The starting design is a 118-residue nanobody modelled against a stretch of bacterial DNA topoisomerase I.

Target sequence: MIKMGRYGKFMACSNFPDCRNTKAIVKSIGVTCPKCKEGEVVERKSKKNRIFYGCSKYPECDFISWDKPIGRDCPKCDHFLVENKKGKTTQVVCSNCDYKEEAQK

Starting nanobody: QVQLVESGGGLVQAGGSLRLSCAASGSSVSNFDMGWYRQAPGKQRDFLAVIEDGGGIYYADSVKGRFTISRDNAKNTAYLQMNSLKVEDTAVYYCAARDYDDPPRTYWGQGTQVTVSS

Structure prediction before any mutation:
């Protein structure tokens, strides 16, 4: 069974509380969570149907990002790097400072 | 701007009970995941309980059965009822509101001290 929720599409879990973690059926982007370094970054939708990124270990880890993390840290300030799309190109930028590079695609 | 103010902390004997309150202003608590966390000195912040904006409730294993999260939309307040308190429950307790609006963010209260004596 597929249900729509704040985490996008997922299958309903019948074994609560063993399934209180929604990561099993949410869309992982294959990136380790930059905050806790244990969970995975998952794609989620806001109430306005806009995509954002959270940690699969929420609520234990409260990581949240508007932009898509790429799995590397910024060499200037040690914050995480994200994708920034500008028209037809994708840049990799720091989530905190002005560091940027071209995305590897 | 959302602001959260915790209250209800204090000194309590082991085995006792306390009820924490988290009064919100600037938006309705029904718009958020409302959560409770705690941090003992020298330790990382621990998740305790969350009540989602859709009504789902989840507890950390360490407090399941002893703590109950709730909210009262008319008073715009979230609560944490803490029963059977233990010395190891001593910490600063924080309320959190997770807003999934644009941009998504978490609001935090200032914290309230809970001290459990034996």
């Amino acid at each position: 069974m597929i249900k729509m929720g704040r985490y996008g599409k997922f299958m309903a879990c019948s074994n609560f509380p063993d399934c209180r973690n929604t990561k099993a059926i949410v869309k992982s982007i294959g990136v380790t969570c930059p905050k806790c370094k244990e969970g995975e970054v998952v794609e989620r939708k806001s109430k306005k149907n806009r995509i954002f990124y959270g940690c699969s270990k929420y609520p234990e880890c409260d990581f949240i990002s508007w932009d898509k993390p790429i799995g590397r840290d910024c060499p200037k300030c040690d914050h995480f790097l994200v994708e920034n799309k500008k028209g037809k190109t994708t840049q990799v930028v720091c989530s905190n400072c002005d560091y940027k590079e071209e995305a590897q695609k | 701007q959302v602001q959260l103010v915790e209250s209800g902390g204090g000194l309590v004997q082991a085995g006792g009970s306390l009820r924490l309150s988290c009064a919100a202003s600037g938006s309705s608590v029904s718009n958020f995941d409302m959560g409770w966390y705690r941090q003992a000195p020298g330790k990382q912040r621990d998740f305790l309980a969350v009540i989602e904006d859709g009504g789902g409730i989840y507890y950390a294993d360490s407090v399941k059965g002893r703590f109950t999260i709730s909210r009262d939309n008319a008073k715009n307040t979230a609560y944490l009822q803490m029963n059977s308190l233990k010395v190891e429950d001593t910490a600063v307790y924080y309320c959190a509101a997770r807003d999934y609006d644009d941009p998504p963010r978490t609001y935090w209260g200032q914290g309230t001290q809970v001290t459990v004596s034996s």

Residues are numbered sequentially along each chain, not by an antibody scheme. The binder's CDR3 lies across target Phe52, Ile64 and Trp66, with its aspartates paired to target Lys48 and Arg50. CDR1 and CDR2 reach target Arg6, Arg20, Lys47, Tyr58 and Pro59, while framework residues meet the target loop at Pro59, Glu60 and Asp62. None of these nanobodies has been made or assayed; all structures and binding effects are computed.

## Mutant 1: D33W

Binder Asp33, in CDR1, forms a salt bridge with target Arg6 and a hydrogen bond with target Tyr58. With tryptophan here, the nanobody is predicted to bind more weakly than the starting design, so Asp33 stays. The mutant has no reliable pose to inspect, but a bulky, neutral ring probably cannot replace the small carboxylate's polar contacts.

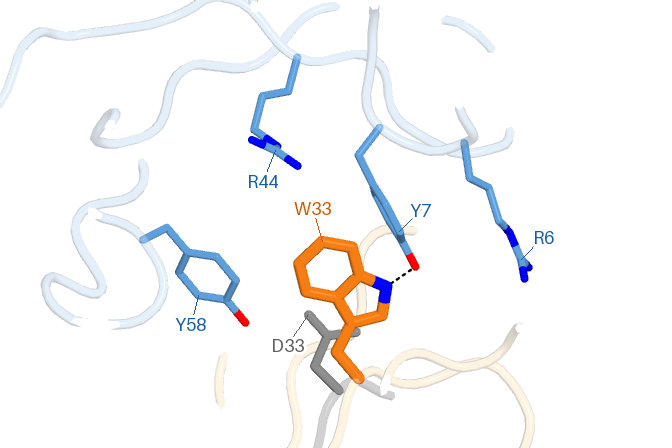
D33W, with the old side chain in gray, the new one in orange, and target Arg6, Tyr7, Arg44 and Tyr58 in blue. In every panel, a dashed line is a polar contact in that particular model; the text follows the consensus of the predictions, so the two can differ.

## Mutant 2: R98Y

Binder Arg98, in CDR3, lies against target Tyr58, Asp62 and Ile64 and hydrogen-bonds to the Asp62 backbone, close to the like charge of target Arg44. The tyrosine mutant is predicted to bind more weakly and is set aside. Its placement is uncertain. Losing arginine's reach and hydrogen bonding may cost more than removing the repulsion saves.

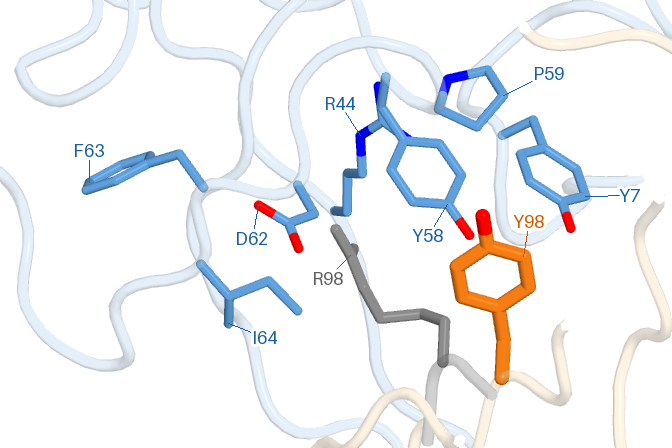
R98Y among target Arg44, Tyr58, Asp62 and Ile64.

## Mutant 3: Y58F

The binder's own Tyr58, in CDR2, rests against target Arg20, and phenylalanine removes its hydroxyl. This mutant is predicted to bind about as tightly as the starting design, which is retained. Phe58 has no lasting target contact, and binder Tyr100 stops leaning on target Arg44, suggesting that neither lost contact contributes much.

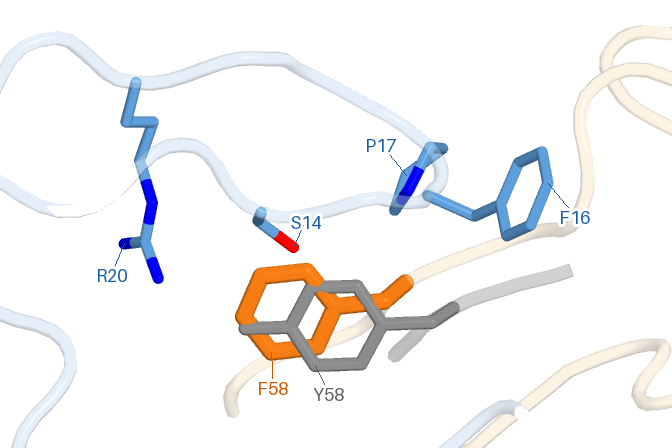
Y58F near target Phe16, Pro17 and Arg20.

## Mutant 4: R98S

Small, polar serine replaces binder Arg98, which reaches target Tyr58, Asp62 and Ile64. The nanobody is predicted to bind more weakly, and arginine stays. No dependable pose emerges, though serine is presumably too short to cover those residues or reach the Asp62 backbone.

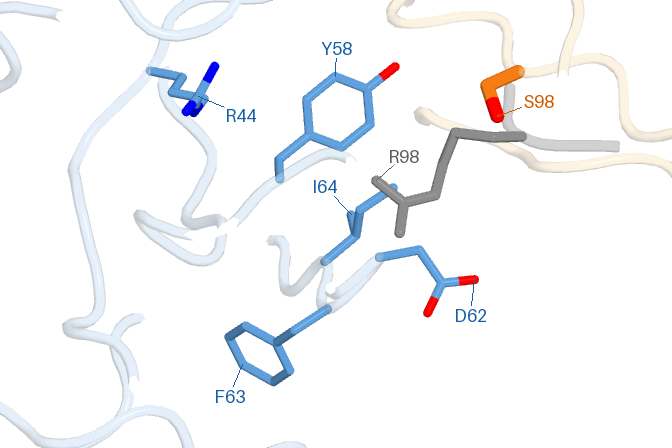
R98S with target Tyr58, Asp62, Phe63 and Ile64.

## Mutant 5: Y58K

Binder Tyr58, still resting against target Arg20, becomes lysine. This mutant is predicted to bind more tightly and becomes the best design so far. Lys58 lies along target Pro59 and forms a salt bridge with target Glu60. Binder Tyr100 again loses its packing against target Arg44. Since phenylalanine at position 58 makes no difference, the gain likely comes from a long, positive side chain reaching the acidic loop.

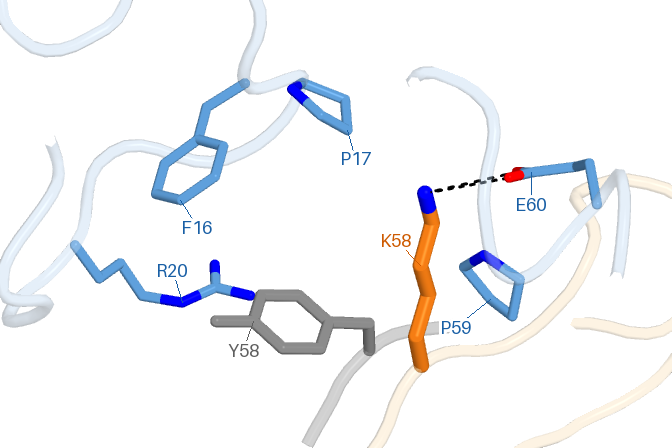
Y58K with target Arg20, Pro59 and Glu60.

## Mutant 6: R98I

In the Y58K design, isoleucine replaces binder Arg98, which still touches target Tyr58, Asp62 and Ile64 and bonds to the Asp62 backbone. The mutant is predicted to bind far more weakly and is dropped. It cannot be placed with confidence. With aromatic, small polar and branched hydrophobic replacements all falling short, this site seems to need arginine's combination of length and hydrogen-bond donors.

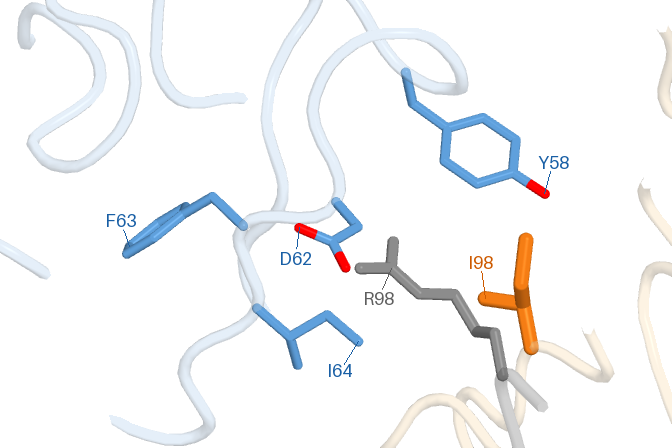
R98I beside target Tyr58, Asp62, Phe63 and Ile64.

## Mutant 7: D102W

In the best design so far, binder Asp102 in CDR3 hydrogen-bonds to target Ser46 and touches target Lys48 and Trp66. With tryptophan in its place, the nanobody is predicted to bind far more tightly, and Y58K/D102W is carried forward.

Trp102 spreads over target Ser46, Lys48, Arg50 and Trp66. Binder Pro104 gains a backbone hydrogen bond to target Trp66 and binder Tyr100 again meets target Arg44, although binder Arg98 also comes near that like charge. Lysine and arginine have long hydrocarbon stems, so a broad ring probably suits this basic, partly aromatic patch better than a short acid does.

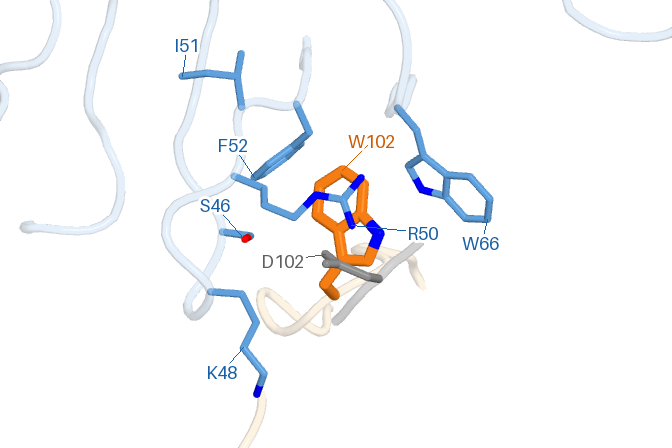
D102W among target Ser46, Lys48, Arg50 and Trp66.

## Mutant 8: K58Y

Binder Lys58, which contacts target Pro59 and Glu60, reverts to tyrosine while Trp102 remains. The result is predicted to bind far more weakly than the best design so far, so lysine is kept. No trustworthy pose is found. Loss of the Glu60 salt bridge is a likely cause, though the contacts do not explain why the penalty exceeds the earlier gain from Y58K.

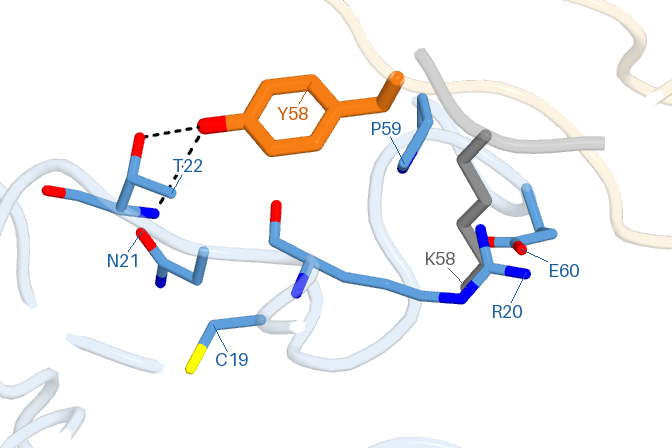
K58Y with target Arg20, Pro59 and Glu60.

## Mutant 9: T106N

Binder Thr106, late in CDR3, only grazes target Asp62 and Ile64. The asparagine mutant is predicted to bind more tightly, making Y58K/D102W/T106N the best design so far.

Asn106 sits against target Asp62 and hydrogen-bonds to both its side chain and its backbone. New hydrogen bonds also join binder Trp108 to target Asp62 and binder Arg98 to the target Phe63 backbone. Binder Arg105 now meets target Trp66, while binder Tyr100 leaves target Arg44. The amide reaches farther than threonine's hydroxyl and probably helps seat this end of the loop.

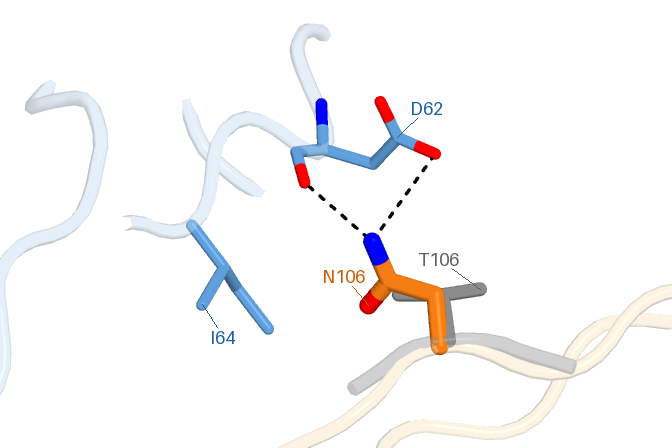
T106N beside target Asp62 and Ile64.

## Mutant 10: G54D

Binder Gly54, in CDR2, has no persistent contact with the target. With aspartate here, predicted binding is essentially unchanged, and the mutation is not kept. Asp54 finds no steady partner either, so the added charge appears to lie outside the working interface.

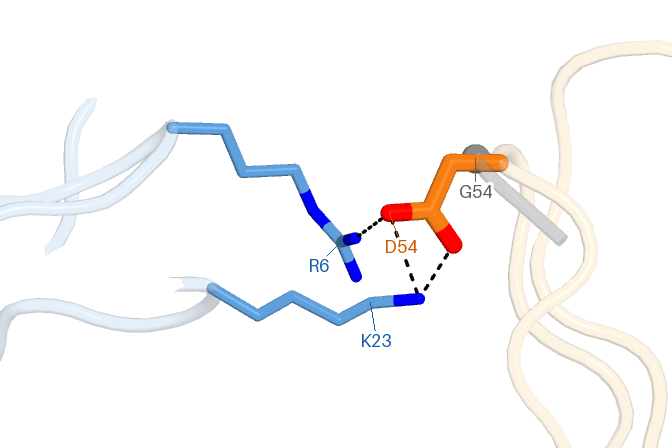
G54D with target Arg6 and Lys23.

## Mutant 11: N31K

Binder Asn31, in CDR1, hydrogen-bonds through its backbone to target Lys47. The lysine mutant is predicted to bind about as tightly as the best design so far, and Asn31 stays. Lys31 makes the same bond, which probably explains the tolerance, since the contact does not use the binder's side chain.

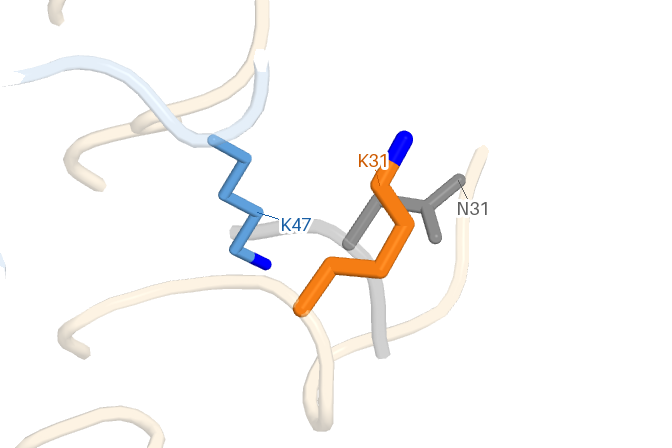
N31K next to target Lys47.

## Mutant 12: P104L

Binder Pro104, in CDR3, nestles against target Phe52, Ile64 and Trp66, with a backbone hydrogen bond to Trp66. Changed to leucine, it gives a nanobody predicted to bind far more weakly, so proline remains.

Leu104 touches the same residues plus target Ser65, but the bond to Trp66 passes to binder Pro103, and binder Asn31 and Tyr100 lose their hold on target Lys47. Proline's rigid ring likely sets a loop shape that supports contacts elsewhere.

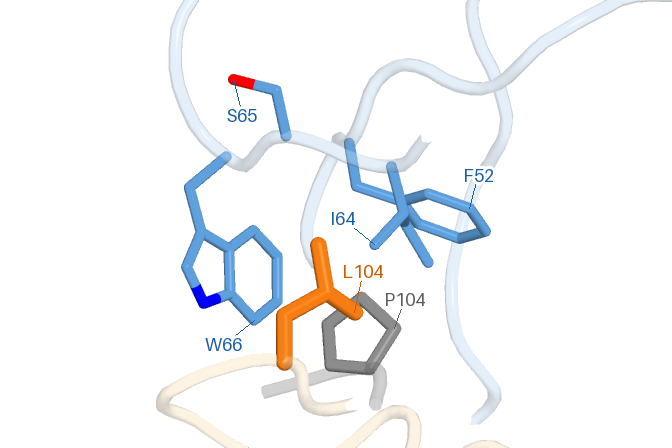
P104L against target Phe52, Ile64, Ser65 and Trp66.

## Mutant 13: N106G

Glycine removes the side chain of binder Asn106, which hydrogen-bonds to target Asp62. The mutant is predicted to bind far more weakly and is discarded. Its position on the target is unresolved. Losing the amide plausibly releases Asp62, and glycine's flexibility may loosen CDR3 as well.

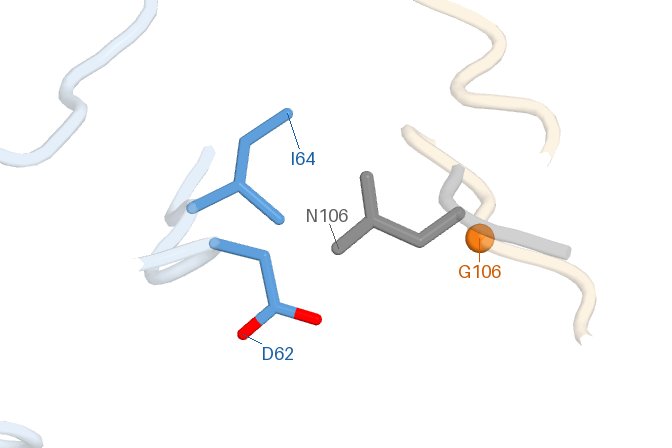
N106G near target Asp62 and Ile64.

## Mutant 14: P104M

Methionine replaces binder Pro104 on the hydrophobic patch of target Phe52, Ile64 and Trp66. This nanobody is predicted to bind far more weakly, and Pro104 is retained.

Met104 still covers the patch, but the pose shifts. The backbone bond to target Trp66 disappears, as do the bonds from binder Asn31 and Tyr100 to target Lys47. Binder Arg98 moves away from target Arg44, while binder Arg45 approaches another like charge, target Lys35. As with leucine, hydrophobic contact seems unable to make up for proline's shape.

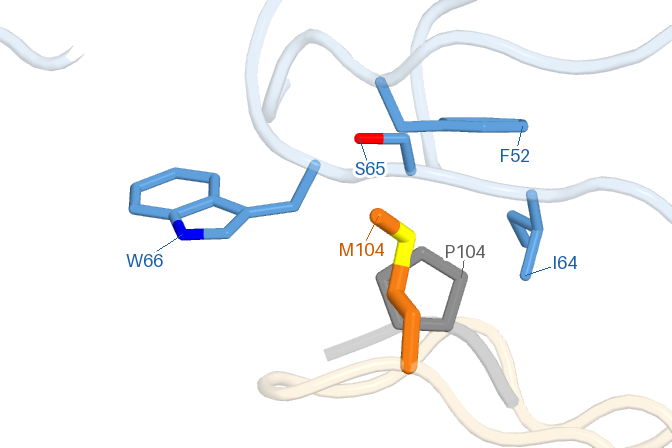
P104M with target Phe52, Ile64, Ser65 and Trp66.

## Mutant 15: Y100M

Binder Tyr100, in CDR3, lies against target Lys47 and Phe52 and shares a backbone-to-backbone hydrogen bond with Lys47. The methionine mutant is predicted to bind more weakly and is not carried forward.

Met100 keeps that bond and the Phe52 contact but no longer lies along Lys47, which also loses its bond from binder Asn31. Binder Trp102 trades target Trp66 for Ile51 and Phe52. The flat tyrosine ring may brace Lys47 and its own loop better than a flexible chain can.

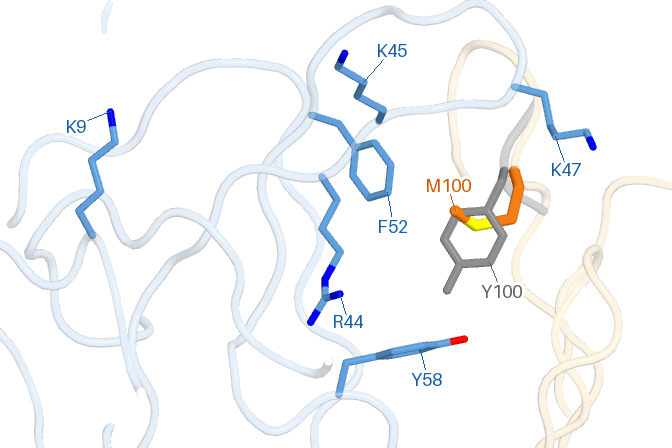
Y100M among target Arg44, Lys47, Phe52 and Tyr58.

## Mutant 16: D53Q

Binder Asp53, in CDR2, forms a salt bridge with target Lys47. With neutral glutamine, the nanobody is predicted to bind about equally well, and Asp53 stays. Gln53 only brushes Lys47, while binder Trp102 gains contact with target Phe52 and loses target Lys48. The salt bridge may be worth little, or the rearrangement may offset its loss.

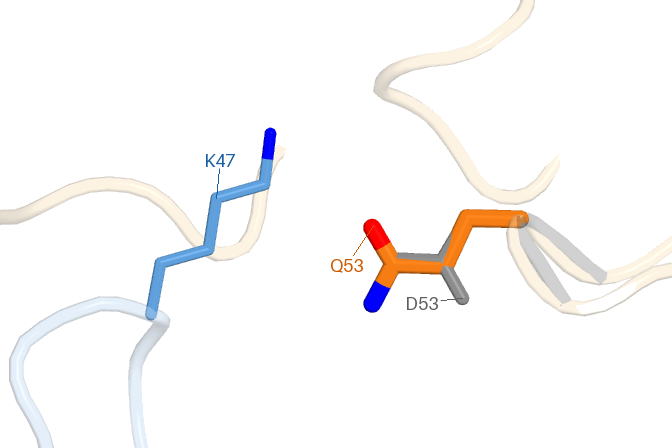
D53Q near target Lys47, with the old binder laid onto the new pose.

## The final design

The best design overall is Y58K/D102W/T106N. Its interface is confidently modelled, and it is predicted to bind far more tightly than the starting nanobody.

Final sequence: QVQLVESGGGLVQAGGSLRLSCAASGSSVSNFDMGWYRQAPGKQRDFLAVIEDGGGIKYADSVKGRFTISRDNAKNTAYLQMNSLKVEDTAVYYCAARDYDWPPRNYWGQGTQVTVSS

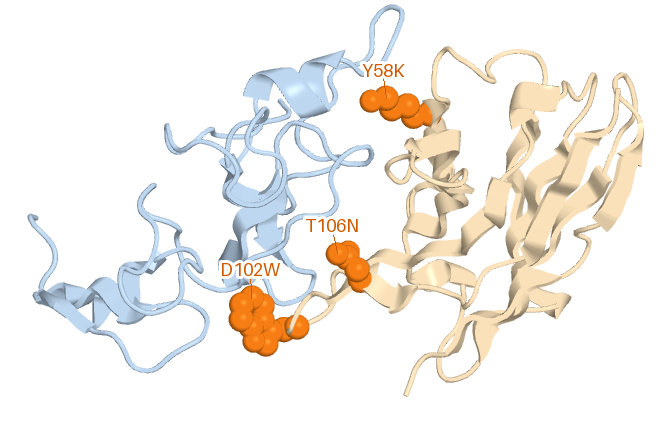
The whole final complex, with the target in pale blue, the binder in pale orange and the side chains of Y58K/D102W/T106N as orange spheres.

## What this target wants

The predictions favor a CDR3 that covers target Phe52, Ile64 and Trp66 and the basic residues beside them. That means proline at binder position 104, apparently for its shape, a broad tryptophan ring at 102, and tyrosine at 100 against target Lys47 and Phe52.

Along the target loop from Tyr58 to Phe63, they favor polar side chains of suitable reach. Binder Lys58 supplies a positive charge for target Glu60, and binder Asn106 an amide for target Asp62. Binder Arg98 reaches the loop's backbone, while the small binder Asp33 bonds to target Tyr58.

The predictions argue against replacing binder Arg98 merely because a like charge is near. They also disfavor tryptophan at binder position 33, a return to tyrosine at 58, methionine at 100, leucine or methionine at 104, and glycine at 106. Binder positions 31, 53 and 54 each tolerate the one substitution tried, with no predicted gain.